The target is an antitoxin SocA-like Panacea domain-containing protein from the Parcubacteria group.

Target sequence: MGKPMEDYRKDIDSVLLMYSVLRRLGSGEVGTFSQRLRSQKTQYLAQTFGISPAYDFNLYFRGPYSPSLAHDLFKLRTEKVEPKVENFTPEELENRFEKAASFLKEKSIRELELITTLHWLQTVAKLPKDAASKKLRVIKESNQEETTKAEAYVEELCQL

Starting binder sequence: NYSPDNLEEFYQFFHISVVKETGKMPSDKEIVKIKKEFKKDPVAFAKKYPDYYERFKAYKKALQ

In silico complex, binder last:
């Protein structure tokens, strides 16, 4: 039996950078299911904004999820690693961080699930926009209003 | 035990576990079928997969 495709391990510097970014964004905790879900969506978006190392995400019942990310976050918690919460030195990266933080602000877990699922369908699964939205409505049971909002946010992410 | 929040987490755990076990993602048809089954009766869903649910309980204990 082959190993899961998300079992690929990152080097320690990448893991620590990811952790610093998530903690600056108010995520990275893994104590509750809600925290674990938010950490997954936060990292998905952080790497989309180009401010965090890329993890491999596949589509699961609650949207894009990376078992490798979960493993690294649990290891950091188990080893009681303290995050180094600092601004990026390059101004361009710090500006991208601020855009990511603004994008994440005041969005619910449900909203992030819809946004990241639709973005994944368009960018990883390579579905045309209309097909991706139709699939979102089927697999997430989103109504027209939710879907239209997610489409607008994904368009925003695709202009990065 | 069979609280709504716990069953939602089991639902996610189930999907991840199936992918790990088989090495492949379920098809869109399988995903929709499984979702409909879970939504109809989440407790019955958990009882249908007792080996996965026992692994889920062990997983939850390990998170402590």
């Amino acid at each position: 039996m082959g190993k899961p495709m998300e079992d690929y391990r990152k080097d320690i510097d990448s893991v620590l950078l990811m952790y610093s970014v998530l903690r600056r964004l108010g995520s990275g905790e893994v104590g509750t299911f809600s925290q674990r879900l938010r950490s997954q969506k936060t990292q998905y978006l952080a790497q989309t904004f180009g401010i965090s190392p890329a993890y491999d995400f596949n589509l699961y019942f609650r949207g894009p999820y990376s078992p490798s990310l979960a493993h690294d976050l649990f290891k950091l918690r188990t080893e009681k690693v303290e995050p180094k919460v600092e601004n990026f030195t390059p101004e361009e990266l710090e500006n991208r961080f601020e855009k990511a933080a603004s994008f994440l602000k005041e969005k619910s877990i449900r909203e992030l699930e819809l946004i990241t699922t639709l973005h994944w369908l368009q960018t990883v699964a390579k579905l045309p926009k209309d097909a991706a939205s139709k699939k979102l409505r089927v697999i997430k049971e989103s109504n027209q209003e939710e879907t239209t909002k997610a489409e607008a946010y994904v368009e925003e992410l695709c202009q990065l | 035990n069979y609280s709504p929040d716990n069953l939602e987490e089991f639902y996610q755990f189930f999907h991840i576990s199936v992918v790990k076990e088989t090495g492949k993602m379920p098809s869109d048809k399988e995903i929709v079928k499984i979702k409909k089954e879970f939504k109809k009766d989440p407790v019955a869903f958990a009882k249908k997969y007792p080996d996965y649910y026992e692994r889920f309980k062990a997983y939850k204990k390990a998170l402590q």

All structures and outcomes here are computed, not measured in an experiment.

Step 1 makes the swaps Q12I, V18I and K35R. In the binder's first helix, Gln12 lies against target Phe33 and Arg62 and hydrogen-bonds to the Arg62 backbone, while Val18 has no lasting contact. Binder Lys35, in the second helix, hydrogen-bonds to the backbone of target Ile139. Is this set positive, negative or null for affinity?

Result: Positive, by prediction, and the variant becomes the incumbent, the design that further swaps build on. Ile12 gives up the hydrogen bond but adds target Tyr65 to its packing. Arg35 bonds to the backbones of target Val138 and Ile139 and forms a salt bridge with Glu141. Ile18 stays off the interface, and binder Met25 and Leu63 lose contacts with target Tyr60 and Arg77, respectively. Either the nonpolar packing or the new charge pair could explain the gain.

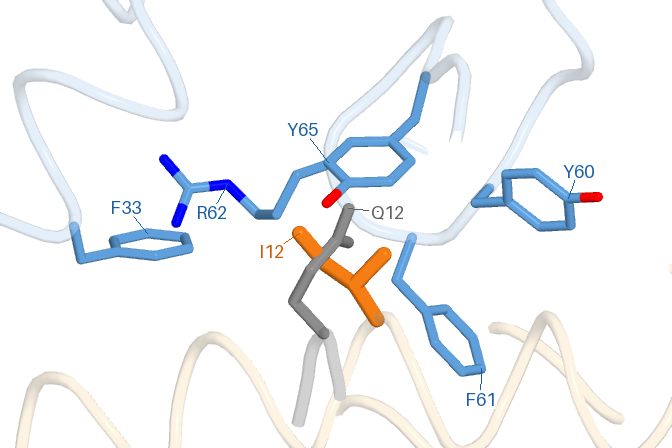
Q12I among target Phe33, Tyr60, Phe61, Arg62 and Tyr65, with the old side chain gray, the new one orange and target residues blue. Dashes in these pictures mark polar contacts in a single prediction; some don't hold up in repeat predictions, and the text doesn't count them.

Step 2 is E8A. Binder Glu8, in the first helix, touches target Phe33 and forms a salt bridge with Arg62. Would this variant lose grip on the target?

Result: Yes, its predicted grip loosens greatly. Ala8 still touches Phe33, and binder Val32 now meets target Val138, but the salt bridge is gone, which is the likely cause.

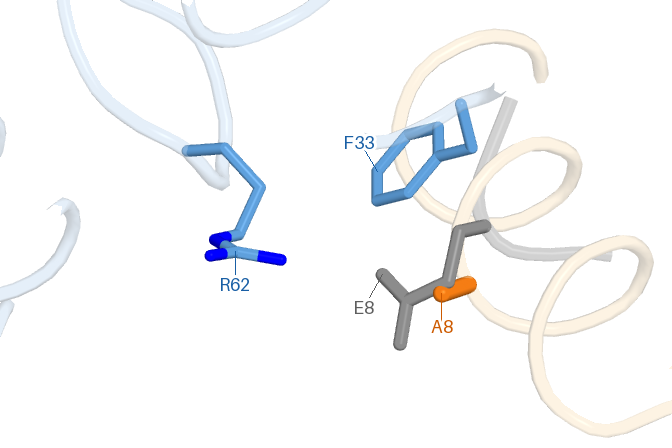
E8A beside target Phe33 and Arg62.

Step 3 pairs E9P with D28Y. Binder Glu9, in the first helix, touches target Phe33 and pairs with Arg36. Binder Asp28, in the second, touches target Ile139 and pairs with Lys135. Should you expect binding to stay intact or change?

Result: Expect a large change for the worse, with no reliable bound arrangement found. Both swaps remove a salt-bridging acid, and proline also tends to disrupt helices, so either could be responsible.

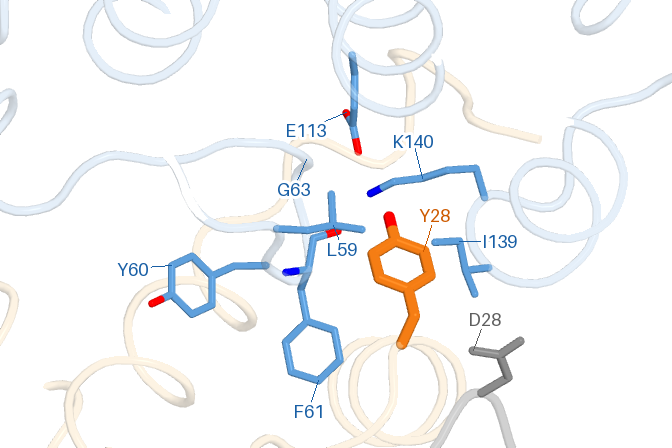
D28Y, overlaid on the earlier design's pose, near target Tyr60, Phe61, Ile139 and Lys140.

Step 4, E8L, puts leucine where binder Glu8 meets target Phe33 and Arg62. Would binding get stronger?

Result: No, it is predicted to weaken sharply, and the binder cannot be placed with confidence. Small and large nonpolar residues both fare badly here, suggesting that the negative charge is what counts.

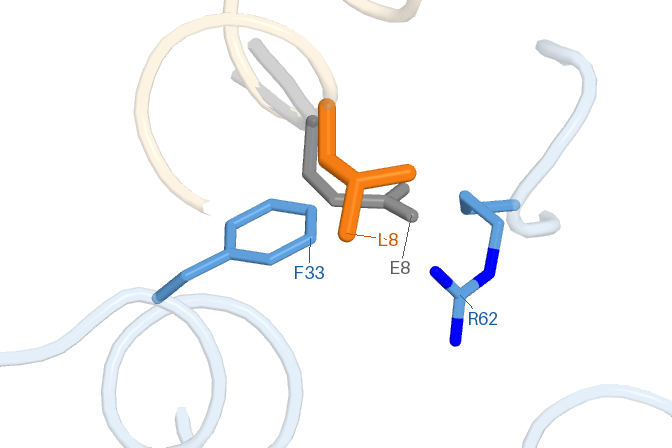
E8L beside target Phe33 and Arg62.

Step 5 makes P26L and S27T in the loop between the binder's first two helices. Neither Pro26 nor Ser27 touches the target consistently. What happens to predicted affinity?

Result: It rises, and both swaps join the incumbent. Leu26 reaches target Phe61, while Thr27 makes no regular contact. Covering more of that aromatic ring is a plausible reason, though the loop's flexibility may also change.

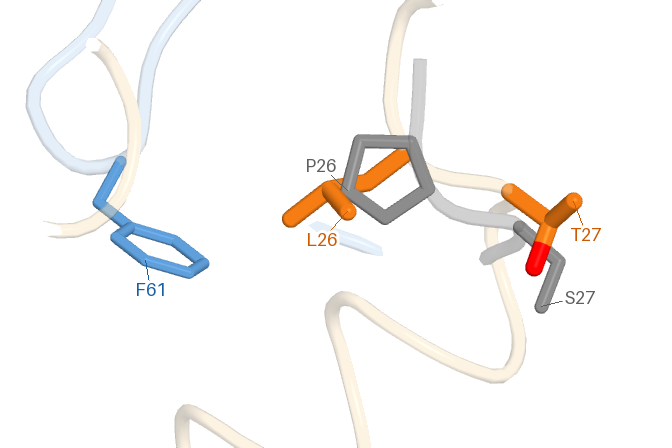
P26L and S27T near target Phe61.

Step 6 combines E8S, I12V and R35W. Binder Glu8 pairs with target Arg62, binder Ile12 rests against target Phe33, Arg62 and Tyr65, and binder Arg35 holds target Ile139 and Glu141. Would you rate the set positive, negative or null?

Result: Strongly negative in the prediction, which yields no dependable complex. Losing the charges for two salt bridges while shortening a packing side chain probably costs too much.

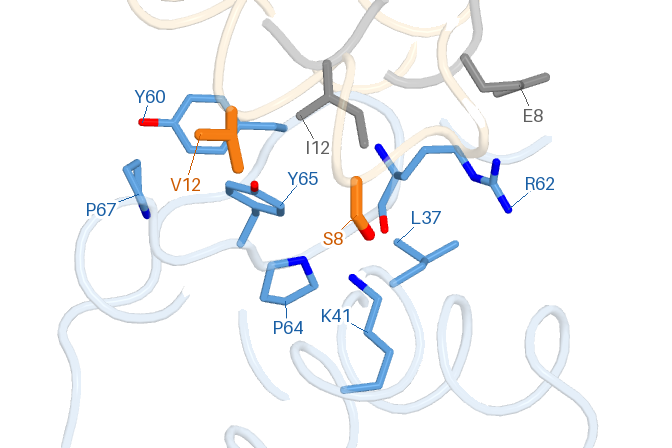
I12V and E8S, overlaid on the earlier design's pose, near target Leu37, Arg62 and Tyr65.

Step 7, Y11F, removes the hydroxyl from binder Tyr11, a first-helix residue lying against target Phe61. Would the binder lose grip?

Result: No, its modelled grip stays about the same, and the incumbent keeps Tyr11. Phe11 still meets Phe61, so the hydroxyl seems dispensable. Binder Leu26 leaves that ring, and binder Arg35 trades target Glu141 for the Phe61 backbone, with little net effect.

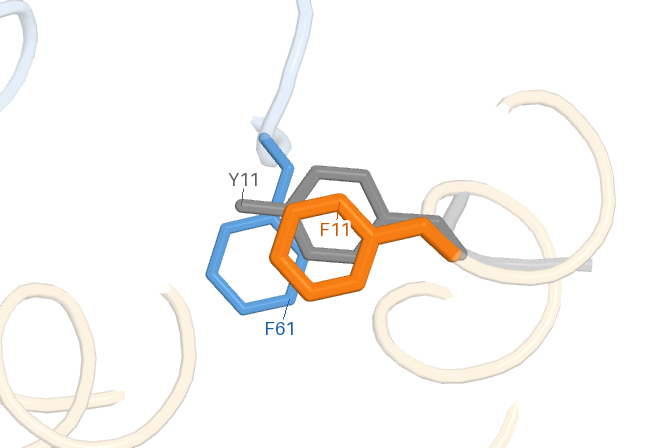
Y11F against target Phe61.

Step 8 makes L26A and I34T. Binder Leu26 in the loop and Ile34 in the second helix both touch target Phe61. Should binding stay intact or change?

Result: It is predicted to change greatly for the worse, leaving no trustworthy placement. A smaller residue and a more polar one probably strip nonpolar cover from Phe61, though their shares cannot be separated.

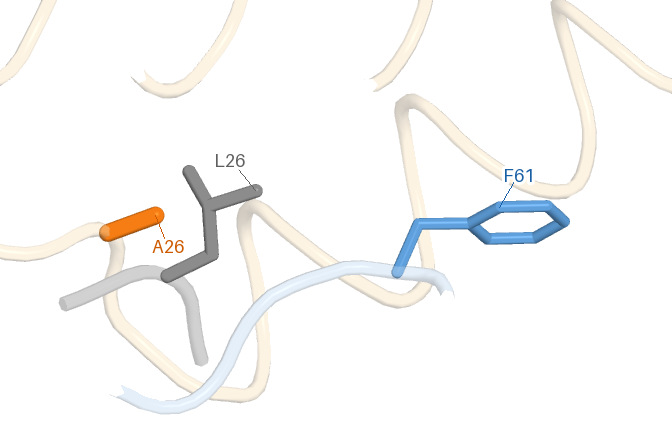
L26A beside target Phe61.

Step 9 brings D5E, Y11L and R35K. Binder Asp5, in the first helix, touches target Phe33, binder Tyr11 touches target Phe61, and binder Arg35 holds target Ile139 and Glu141. Would binding get stronger?

Result: No, computed binding weakens instead. Glu5 and Leu11 keep the same partners. Lys35 retains the Ile139 hydrogen bond and touches Phe61, but misses Glu141. Binder Ile12 loses target Tyr65, while binder Met25 gains target Asn58. The missing salt bridge or the smaller side chain at position 11 may contribute.

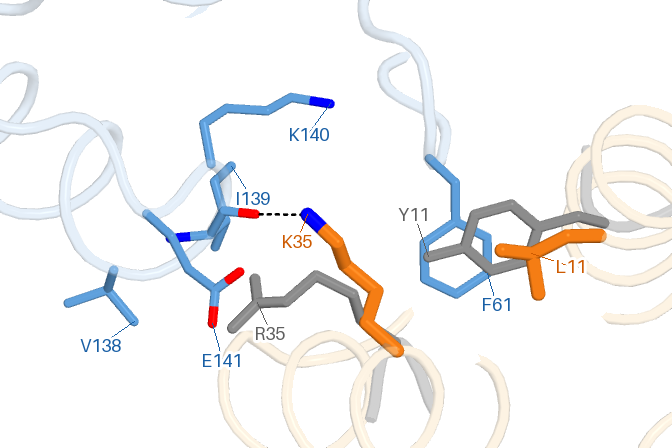
R35K and Y11L near target Phe61, Ile139 and Glu141.

Step 10 makes E9Q, D28E and I31L. Binder Glu9 and Asp28 pair with target Arg36 and Lys135, respectively, and binder Ile31, in the second helix, touches target Phe61 and Ile139. How does predicted affinity respond?

Result: It falls steeply, and no convincing complex emerges. These conservative swaps remove a charge, lengthen an acid and shift a branch point, any of which might upset a close fit.

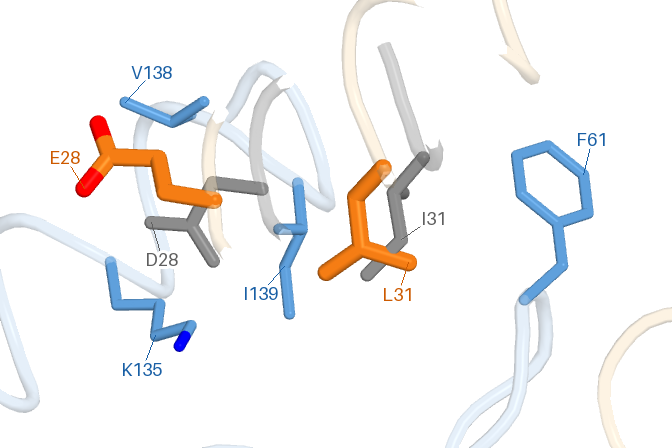
D28E and I31L near target Phe61, Lys135, Val138 and Ile139.

Step 11 is I12R. Binder Ile12 sits among target Phe33, Arg62 and Tyr65. Is the swap positive, negative or null for affinity?

Result: Very negative, as modelled, with the binding arrangement unresolved. A long, positive side chain probably crowds this site and repels Arg62.

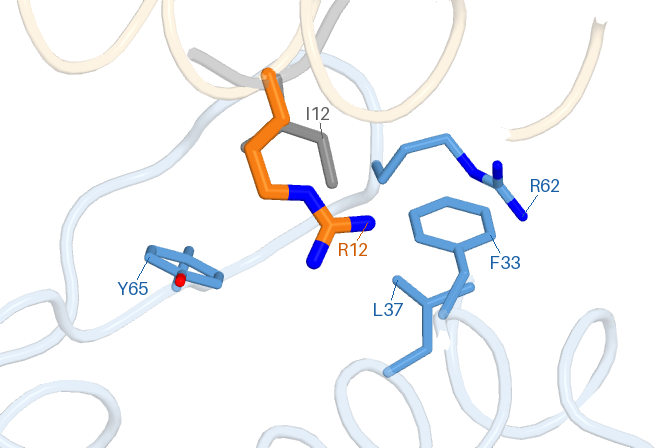
I12R among target Phe33, Leu37, Arg62 and Tyr65.

Step 12 is H15L. Binder His15, in the first helix, lies against target Tyr60 and Phe61 and hydrogen-bonds to the Phe61 backbone. Would this variant lose grip?

Result: Yes, its predicted grip loosens drastically, and its position on the target becomes uncertain. Leucine offers neither a flat ring nor a side-chain hydrogen bond, so nonpolar bulk alone appears insufficient.

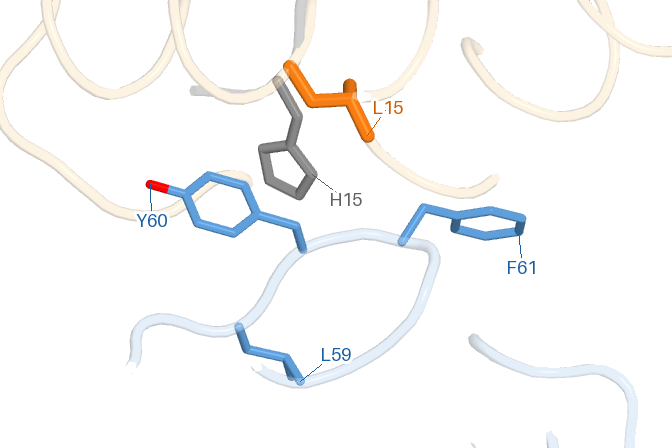
H15L beside target Leu59, Tyr60 and Phe61.

Step 13 pairs I12K with I16A. Binder Ile12 touches target Phe33, Arg62 and Tyr65, and one turn along, binder Ile16 touches target Tyr60, Tyr65 and Pro67. Should you expect binding to remain intact?

Result: Expect it to become much worse, with no credible complex. Lysine may repel Arg62, as suspected for arginine, while alanine probably leaves a gap against the tyrosines.

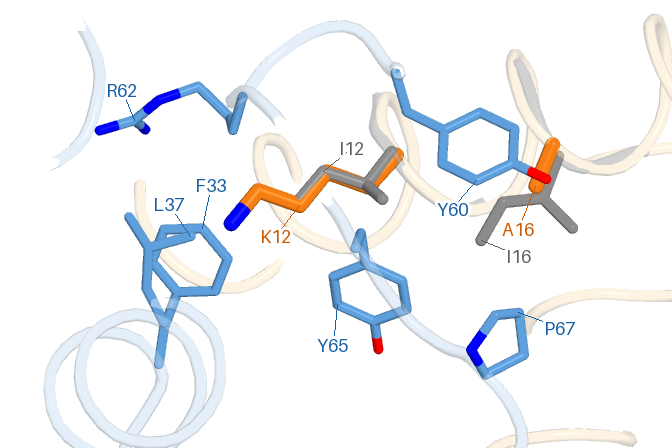
I16A and I12K, overlaid on the earlier design's pose, near target Phe33, Tyr60, Arg62, Tyr65 and Pro67.

Step 14 makes R35F and L63A. Binder Arg35 engages target Ile139 and Glu141, and binder Leu63, in the fourth helix, rests on target Phe74. Would binding get stronger?

Result: No, modelled binding is far weaker and its geometry unclear. Phenylalanine cannot make arginine's polar bonds, and alanine has less reach toward Phe74, so either loss might matter.

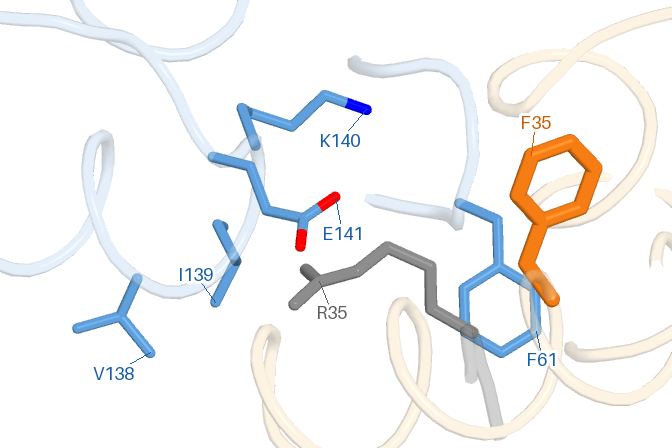
R35F, overlaid on the earlier design's pose, near target Phe61, Ile139 and Glu141.

Step 15 combines E9D, H15I and M25A. Binder Glu9 pairs with target Arg36, binder His15 engages target Tyr60 and Phe61, and Met25 in the binder's loop touches target Leu59. What becomes of predicted affinity?

Result: It drops a long way, with no reliable fit to inspect. Given H15L, losing the histidine could be enough, though the two shortened side chains may add to the damage.

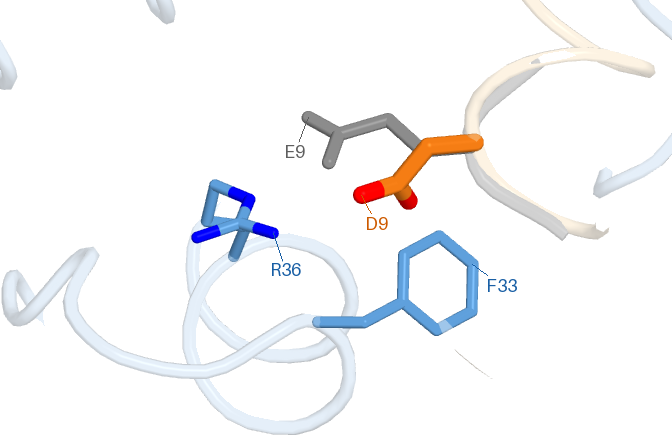
E9D, overlaid on the earlier design's pose, beside target Phe33 and Arg36.

Step 16, M25Q, puts a polar amide where binder Met25 leans on target Leu59. Is that positive, negative or null for affinity?

Result: Positive, by prediction, and the swap enters the incumbent. Gln25 only grazes target Asn58 and Leu59, so the contacts do not explain the gain.

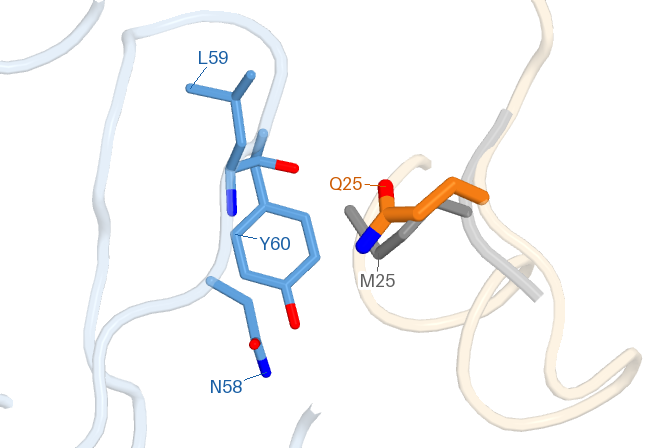
M25Q near target Asn58, Leu59 and Tyr60.

The best design carries Q12I, V18I, M25Q, P26L, S27T and K35R. Its interface is confidently modelled, and it is predicted to bind far better than the start.

Final sequence: NYSPDNLEEFYIFFHISIVKETGKQLTDKEIVKIRKEFKKDPVAFAKKYPDYYERFKAYKKALQ

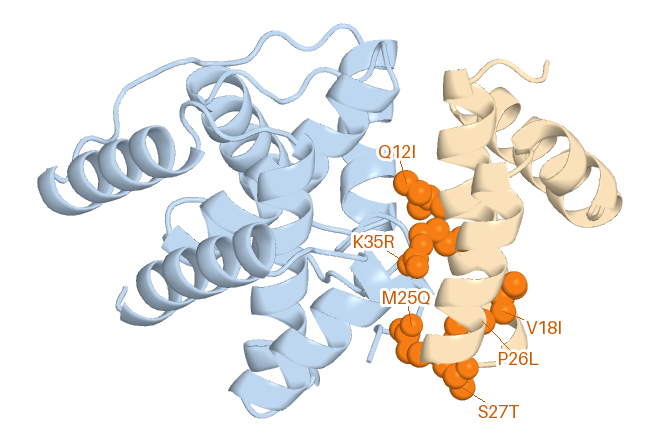
The whole final complex, with the target pale blue, the binder pale orange and side chains that differ from the start as orange spheres.

The predictions favor a binder that covers the target's aromatic residues. Binder Tyr11, Leu26, Ile31 and Ile34 surround target Phe61, with phenylalanine doing about as well at position 11. Binder Ile12, Ile16 and Val19 supply nonpolar surface for target Phe33, Tyr60 and Tyr65, and binder Leu63 covers target Phe74. Binder position 15 favors histidine, which both packs and hydrogen-bonds.

Around this core, the predictions favor complementary charges: binder Glu8, Glu9, Asp28 and Arg35 opposite target Arg62, Arg36, Lys135 and Glu141, respectively. Of these, only Glu8 is tested alone. At the edge, binder position 25 does better with glutamine than methionine.

The clearest things to avoid in the binder are a nonpolar residue at 8, a positive charge at 12 and an aliphatic residue at 15. Combined swaps also argue, less directly, against trimming the nonpolar core or placing an aromatic residue at 35.